Side-chain replacements in a nanobody against a diguanylate cyclase

The target, a diguanylate cyclase sequence from Gammaproteobacteria incertae sedis: MKRARRYEKPLSVILCDLDNFKQINDSYGHQVGDEVLIVIARLILKSVRVTDFAGRWGGEEFMIICPESDLNQAIRVAEKLRMEIEMQPFSEIGQRTSSFGVASFVLGDDIDAMLKRADRCTLSCKKRW

The starting binder, a nanobody (VHH) of 125 residues: EVQLLESGGGLVQPGGSLRLSCAASGRTFILRIMGWFRQAPGKGREFVATIILGSGSTYYGDSVKGRFTISRDNSKNTAYLQMNSLRAEDTAVYYCAAMEKNWFDYDLEELYDYWGQGTQVTVSS

The predicted pose of the binder on its target:
Amino acid sequence: MKRARRYEKPLSVILCDLDNFKQINDSYGHQVGDEVLIVIARLILKSVRVTDFAGRWGGEEFMIICPESDLNQAIRVAEKLRMEIEMQPFSEIGQRTSSFGVASFVLGDDIDAMLKRADRCTLSCKKRW
Amino acid sequence: EVQLLESGGGLVQPGGSLRLSCAASGRTFILRIMGWFRQAPGKGREFVATIILGSGSTYYGDSVKGRFTISRDNSKNTAYLQMNSLRAEDTAVYYCAAMEKNWFDYDLEELYDYWGQGTQVTVSS
């Protein structure tokens, strides 16, 4: 937030959620679910730049902070990651999908407002995908 | 292409202190995070501490909070682990680890790219 406002550079955030993750835990146990989260984390780390920040934002949600990335650049990263997760051959649970929300910083923002917009955008994008 | 070398391990009495060092060499400019894990005999590897090299922000495992301090000297490409009030259960091989990218959920050993050989810490009377 401070960096983007200070330098008037773009800043984007990506929220990533694995579809039906509760079902994975319920059907295969928490140990299998944790292994799936580790695979997702590795895919995220392969897709982000050295200047990006990533990690779990909740138990099964991931967040990527992309300094100096505009909305279109962040969407391209999110779409690439979505496809890579879909192509991942999870050995015990089979093919799985993920949902992404993307938002860019606007003047007057704070982190909570950006995250709320990213969450809302995910719902809108799903309707048209 | 990054090597990590731990030093400073040894034998110490309960309640004593040790300082571990981890010197990074090679292409150290790519590193973003350094941290420490430990493995006691017959147990899995346990997260100890992590430092974000750019900001200096630190994170600790619950079993060492308040007793251990991680720090770094970026000019020497070295991370330090100050271990105070040592207990018998702190006996383990301590491993330095590093990442090339910023990950703020820091306790997942599977995400660290580089590992040292380990240094033994033994706490016994």

The site comprised a helical face of the target (I38, A41, R42, I44, L45, K46), a loop (V48 to D52) and neighboring strands (F53 to R56, F62, M63, I65). The binder approached it mainly through CDR3. Numbering is sequential along each chain rather than by an antibody scheme.

No binding was measured; all structures and outcomes are computed predictions. Each trial made one replacement in the reference, the best design up to that point, and was judged against it.

1. W103->M replaced a CDR3 tryptophan that lay against target A41, I44, L45, A54, G55 and F62. In this variant, the predicted interaction was greatly weakened. No reliable complex emerged, suggesting that a slender, flexible chain could not fill the hydrophobic space between helix and strands as the ring had.

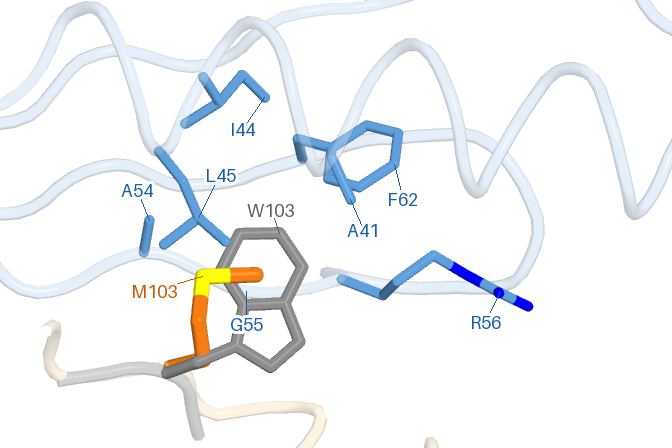
W103->M, with the old side chain in gray, the new in orange, and target residues including A41, L45 and F62 in blue. These views use one predicted model apiece and draw its polar contacts as dashes; some don't hold up in repeat predictions, and the text doesn't count them.

2. F104->L altered the next residue, which touched target F53, A54, G55 and M63 and formed a main-chain hydrogen bond with A54. Expected binding was on par with the reference, which was retained. Leucine kept only F53 and the A54 bond. New interactions, from binder N102 to the target D52 backbone and binder D107 to target R56, may have compensated.

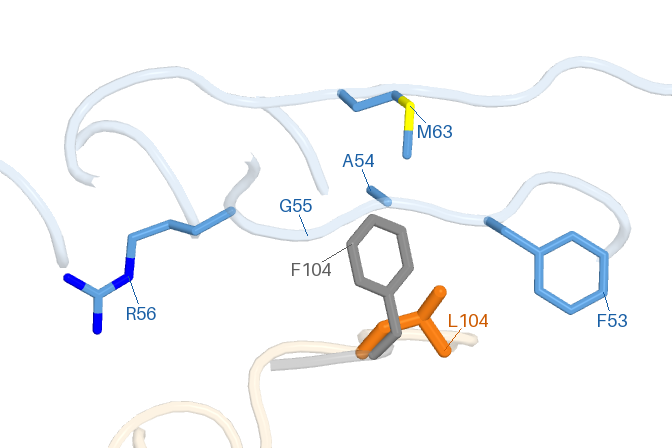
F104->L beside target F53, A54, G55 and M63.

3. W103->L put a branched aliphatic residue in place of the ring between target L45 and F62. The modelled interaction suffered severely. As with methionine, the binder found no convincing placement, so hydrophobicity alone appeared insufficient here.

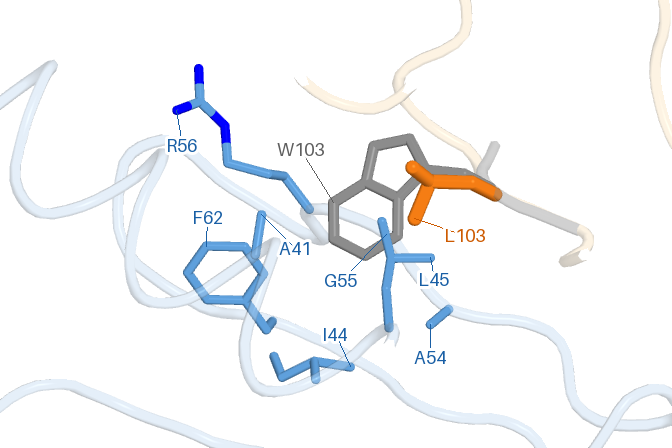
W103->L amid target A41, I44, L45 and F62.

4. F104->G removed the side chain that rested on target F53 and M63. The predicted interaction was much weakened. No dependable pose was obtained; glycine probably both uncovered a nonpolar surface and loosened the backbone that paired with target A54.

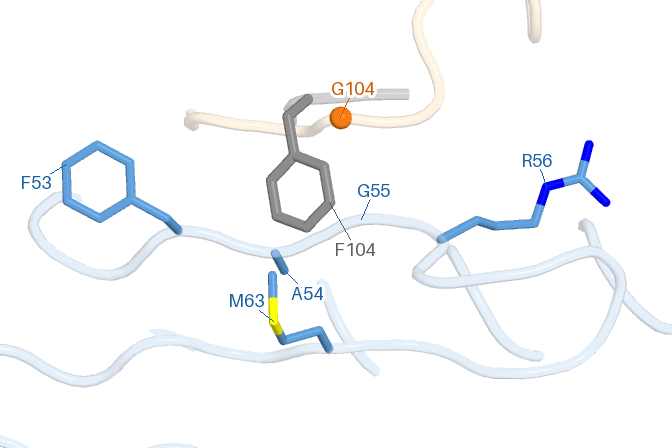
F104->G near target F53, A54 and M63.

5. W103->Y offered a smaller aromatic ring to the hollow lined by target A41, I44, L45 and F62. Binding was expected to match that of the reference, and tryptophan stayed. Tyrosine lost I44 and F62 but held A41, L45, A54 and G55. Given the aliphatic results, a broad, flat ring seemed to be what mattered.

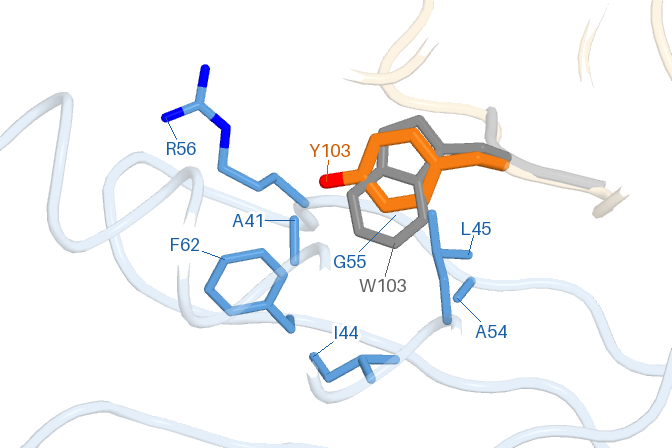
W103->Y with target A41, L45, A54, G55 and F62.

6. N102->D charged a CDR3 residue that hydrogen-bonded to the backbones of target V50 and A54 and touched F53. The computed interaction suffered. No trustworthy complex was available to inspect, but a carboxylate may have been unwelcome near backbone carbonyls and the acidic target D52.

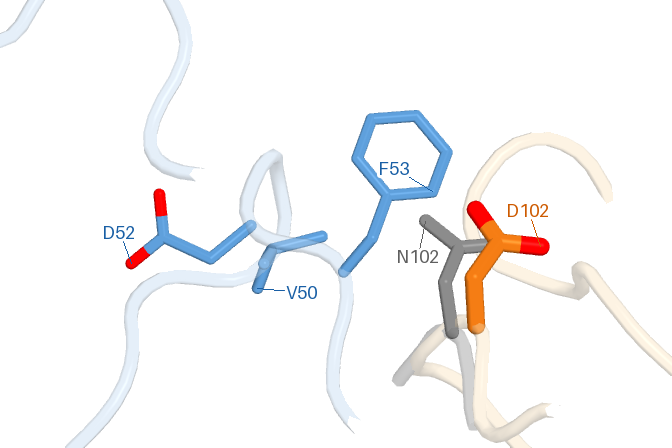
N102->D next to target V50, D52 and F53.

7. R32->L changed a CDR1 arginine whose only target contact was V50. The interaction was predicted to be far weaker. The binder lacked a credible pose, a result that so small a contact did not explain, since leucine should suit a valine neighbor.

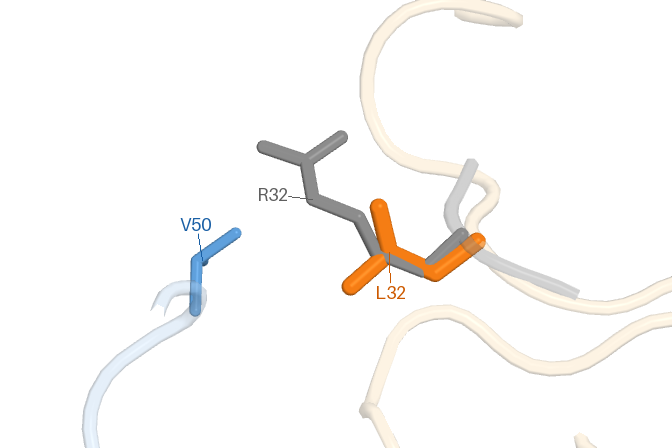
R32->L opposite target V50.

8. F104->W enlarged the ring lying over target F53, A54, G55 and M63. Binding was expected to be stronger, and the variant became the reference. Tryptophan kept the old contacts, reached target I65 and hydrogen-bonded to the R56 backbone, so wider coverage and an added polar bond plausibly helped. Binder D105 exchanged its salt bridge with R56 for a hydrogen bond to that residue's backbone, and binder L111 drew away from target R42.

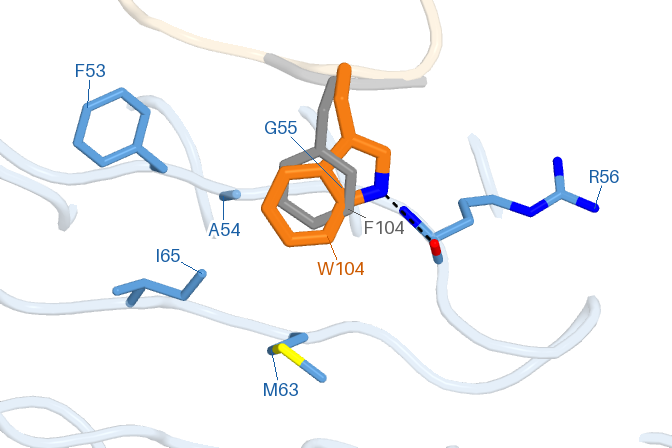
F104->W over target F53, R56, M63 and I65.

9. W104->S substituted a small polar residue for the indole that spanned target F53 to R56, M63 and I65. The modelled interaction suffered heavily. As with glycine, no reliable pose remained, consistent with a need for nonpolar bulk on these strands.

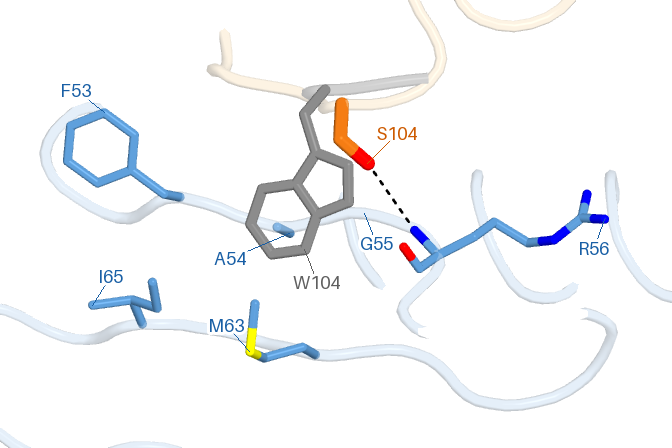
W104->S facing target F53, R56, M63 and I65.

10. D105->G deleted a CDR3 side chain at a position that touched target G55 and R56 and bonded to the R56 backbone. The predicted interaction was sharply weakened. The complex could not be placed with confidence, perhaps because the negative charge near the arginine was gone and the loop more flexible.

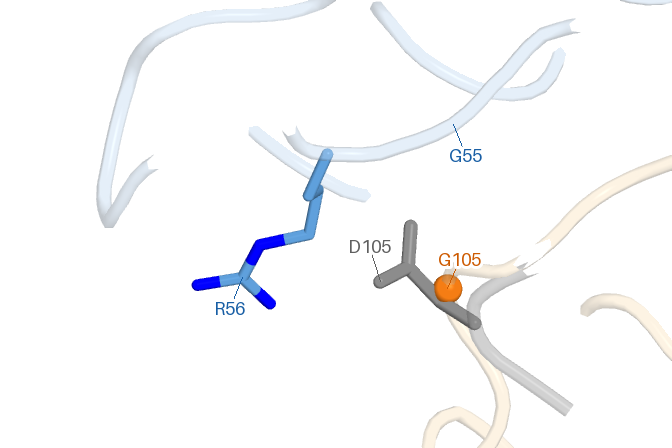
D105->G by target G55 and R56.

11. D105->E lengthened the same acidic residue beside target G55 and R56 by a methylene group. Expected binding was stronger, and glutamate was carried forward. It both bonded to the R56 backbone and formed a salt bridge with the side chain, which its longer reach presumably allowed. Binder N102 also gained a bond to the target D52 backbone, while binder W104 lost touch with I65.

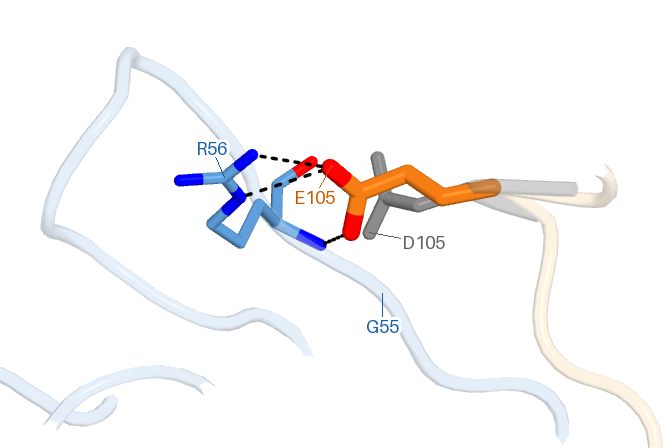
D105->E alongside target G55 and R56.

12. R32->K exchanged one basic residue for another at the CDR1 contact with target V50. The computed interaction suffered, and arginine was kept. Lysine still touched V50, leaving the loss unexplained by the contacts. Together with the leucine result, this hinted at a role for the guanidinium group, possibly in supporting the binder's own loops.

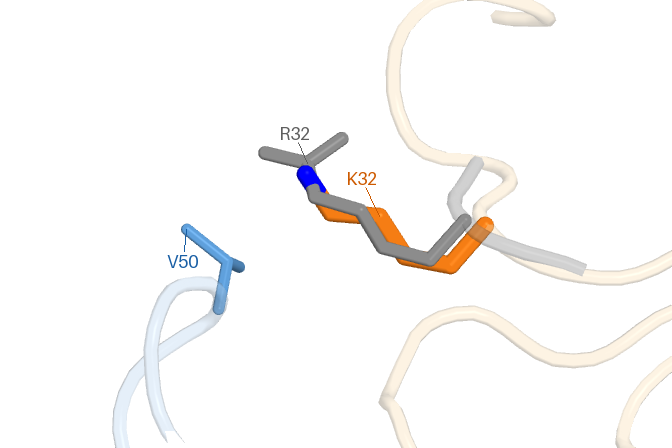
R32->K close to target V50.

13. W104->F restored the original ring, now beside binder E105, where tryptophan had covered target F53 to R56 and M63. The predicted interaction was greatly weakened. Phenylalanine retained most of the packing and reached I65, but positions 104 and 105 both lost their hydrogen bonds to the R56 backbone. Tryptophan's advantage therefore seemed to lie in polar bonding as well as size.

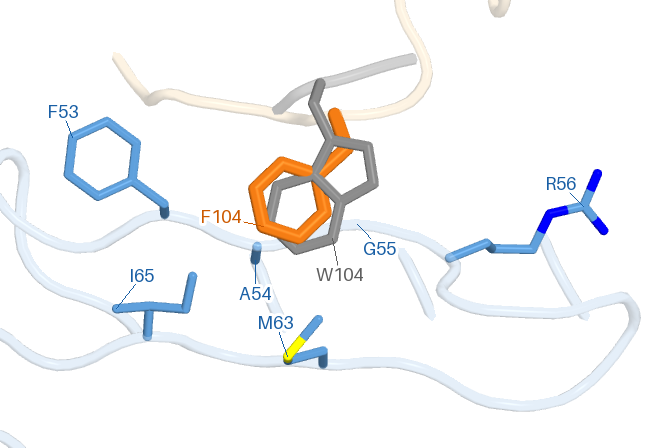
W104->F against target F53, R56, M63 and I65.

14. N102->W placed an indole where asparagine touched target F53 and bonded to the backbones of V50, D52 and A54. Binding was expected to be far weaker than that of the reference. The F53 contact and the main-chain bond to A54 survived, but the bonds to V50 and D52 did not. The large ring may have fitted poorly beside the target loop.

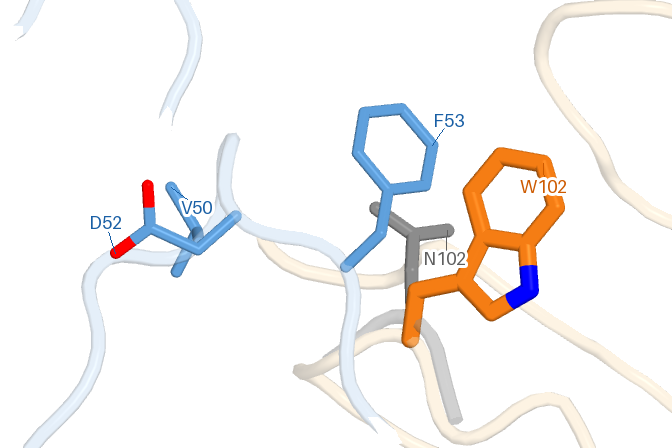
N102->W at target V50, D52 and F53.

15. N102->Y set a phenol ring in place of the same asparagine, with its bonds to target V50, D52 and A54 and its contact with F53. The modelled interaction benefited, and this variant became the reference. Tyrosine kept and lost the same contacts as tryptophan, so the bonds to V50 and D52 were evidently dispensable. The contacts did not explain the opposite outcomes, though the smaller ring may have sat better against F53.

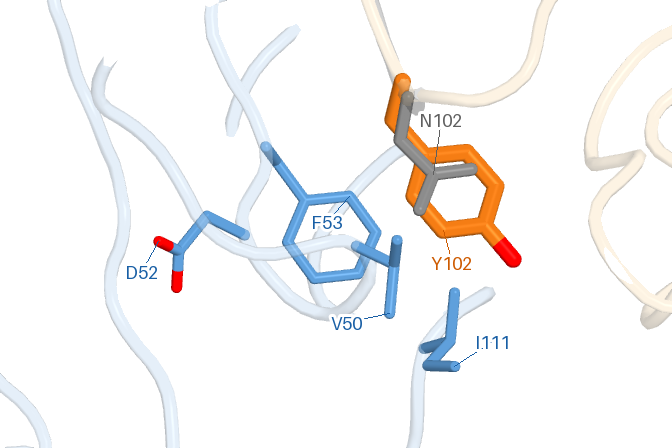
N102->Y near target V50, D52, F53 and I111, with the old binder superimposed on the new pose.

16. E105->N put a shorter, neutral amide in place of the glutamate paired with target R56. The predicted interaction was much weakened. Asparagine still touched R56 and bonded to its backbone, but the salt bridge vanished, as did the contacts of binder K101 with target R49 and of the binder E110 backbone with target R42. As with glycine, loss of the charge was the likely cause.

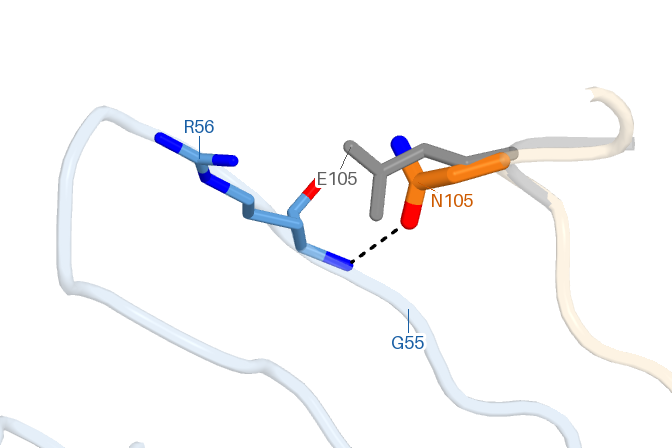
E105->N adjacent to target G55 and R56.

17. E110->Q neutralized a CDR3 residue that touched target I38 and hydrogen-bonded through its own backbone to R42. Expected binding was about equal to that of the reference, which was left unchanged. Both interactions persisted, presumably because neither required a charged side chain.

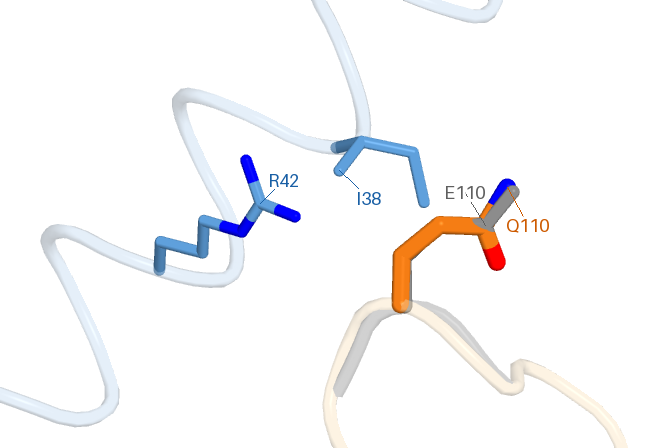
E110->Q with target I38 and R42.

The best design overall was that of trial 15, carrying N102->Y/F104->W/D105->E. It was predicted to bind far better than the starting nanobody, although its modelled interface was only moderately certain.

Its sequence: EVQLLESGGGLVQPGGSLRLSCAASGRTFILRIMGWFRQAPGKGREFVATIILGSGSTYYGDSVKGRFTISRDNSKNTAYLQMNSLRAEDTAVYYCAAMEKYWWEYDLEELYDYWGQGTQVTVSS

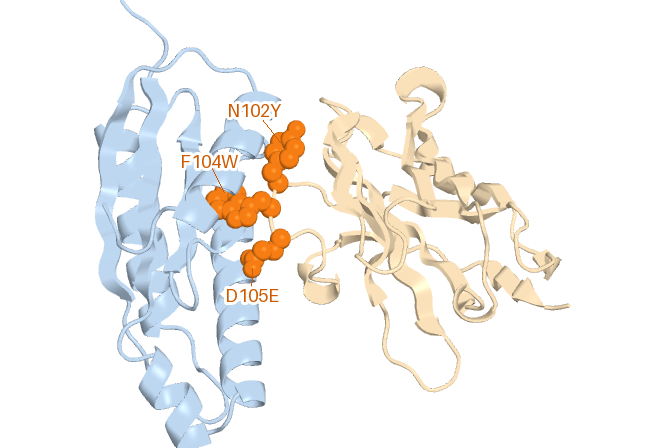
The whole final complex, with the target in pale blue, the binder in pale orange and the side chains that differ from the start as orange spheres.

The predictions favored a CDR3 whose residues 102 and 104 paired through the main chain with target A54. Binder position 103 needed an aromatic ring between the helix and strands, with tryptophan and tyrosine comparable. Position 104 did best with tryptophan, covering target F53 and M63 and bonding to the R56 backbone. Position 105 called for an acid, preferably glutamate, to pair with R56, and position 102 preferred tyrosine against F53. Binder K101, bonded to the backbones of target L45 and V48, and binder L111, against A41 and L45, also lay in the interface but were never varied. Position 110 accepted glutamate or glutamine, and arginine was preferred at 32 despite its absence from the final contacts.

The predictions argued against methionine or leucine at 103, glycine or serine at 104 (and phenylalanine in place of tryptophan), neutral residues at 105, aspartate or tryptophan at 102, and leucine or lysine at 32.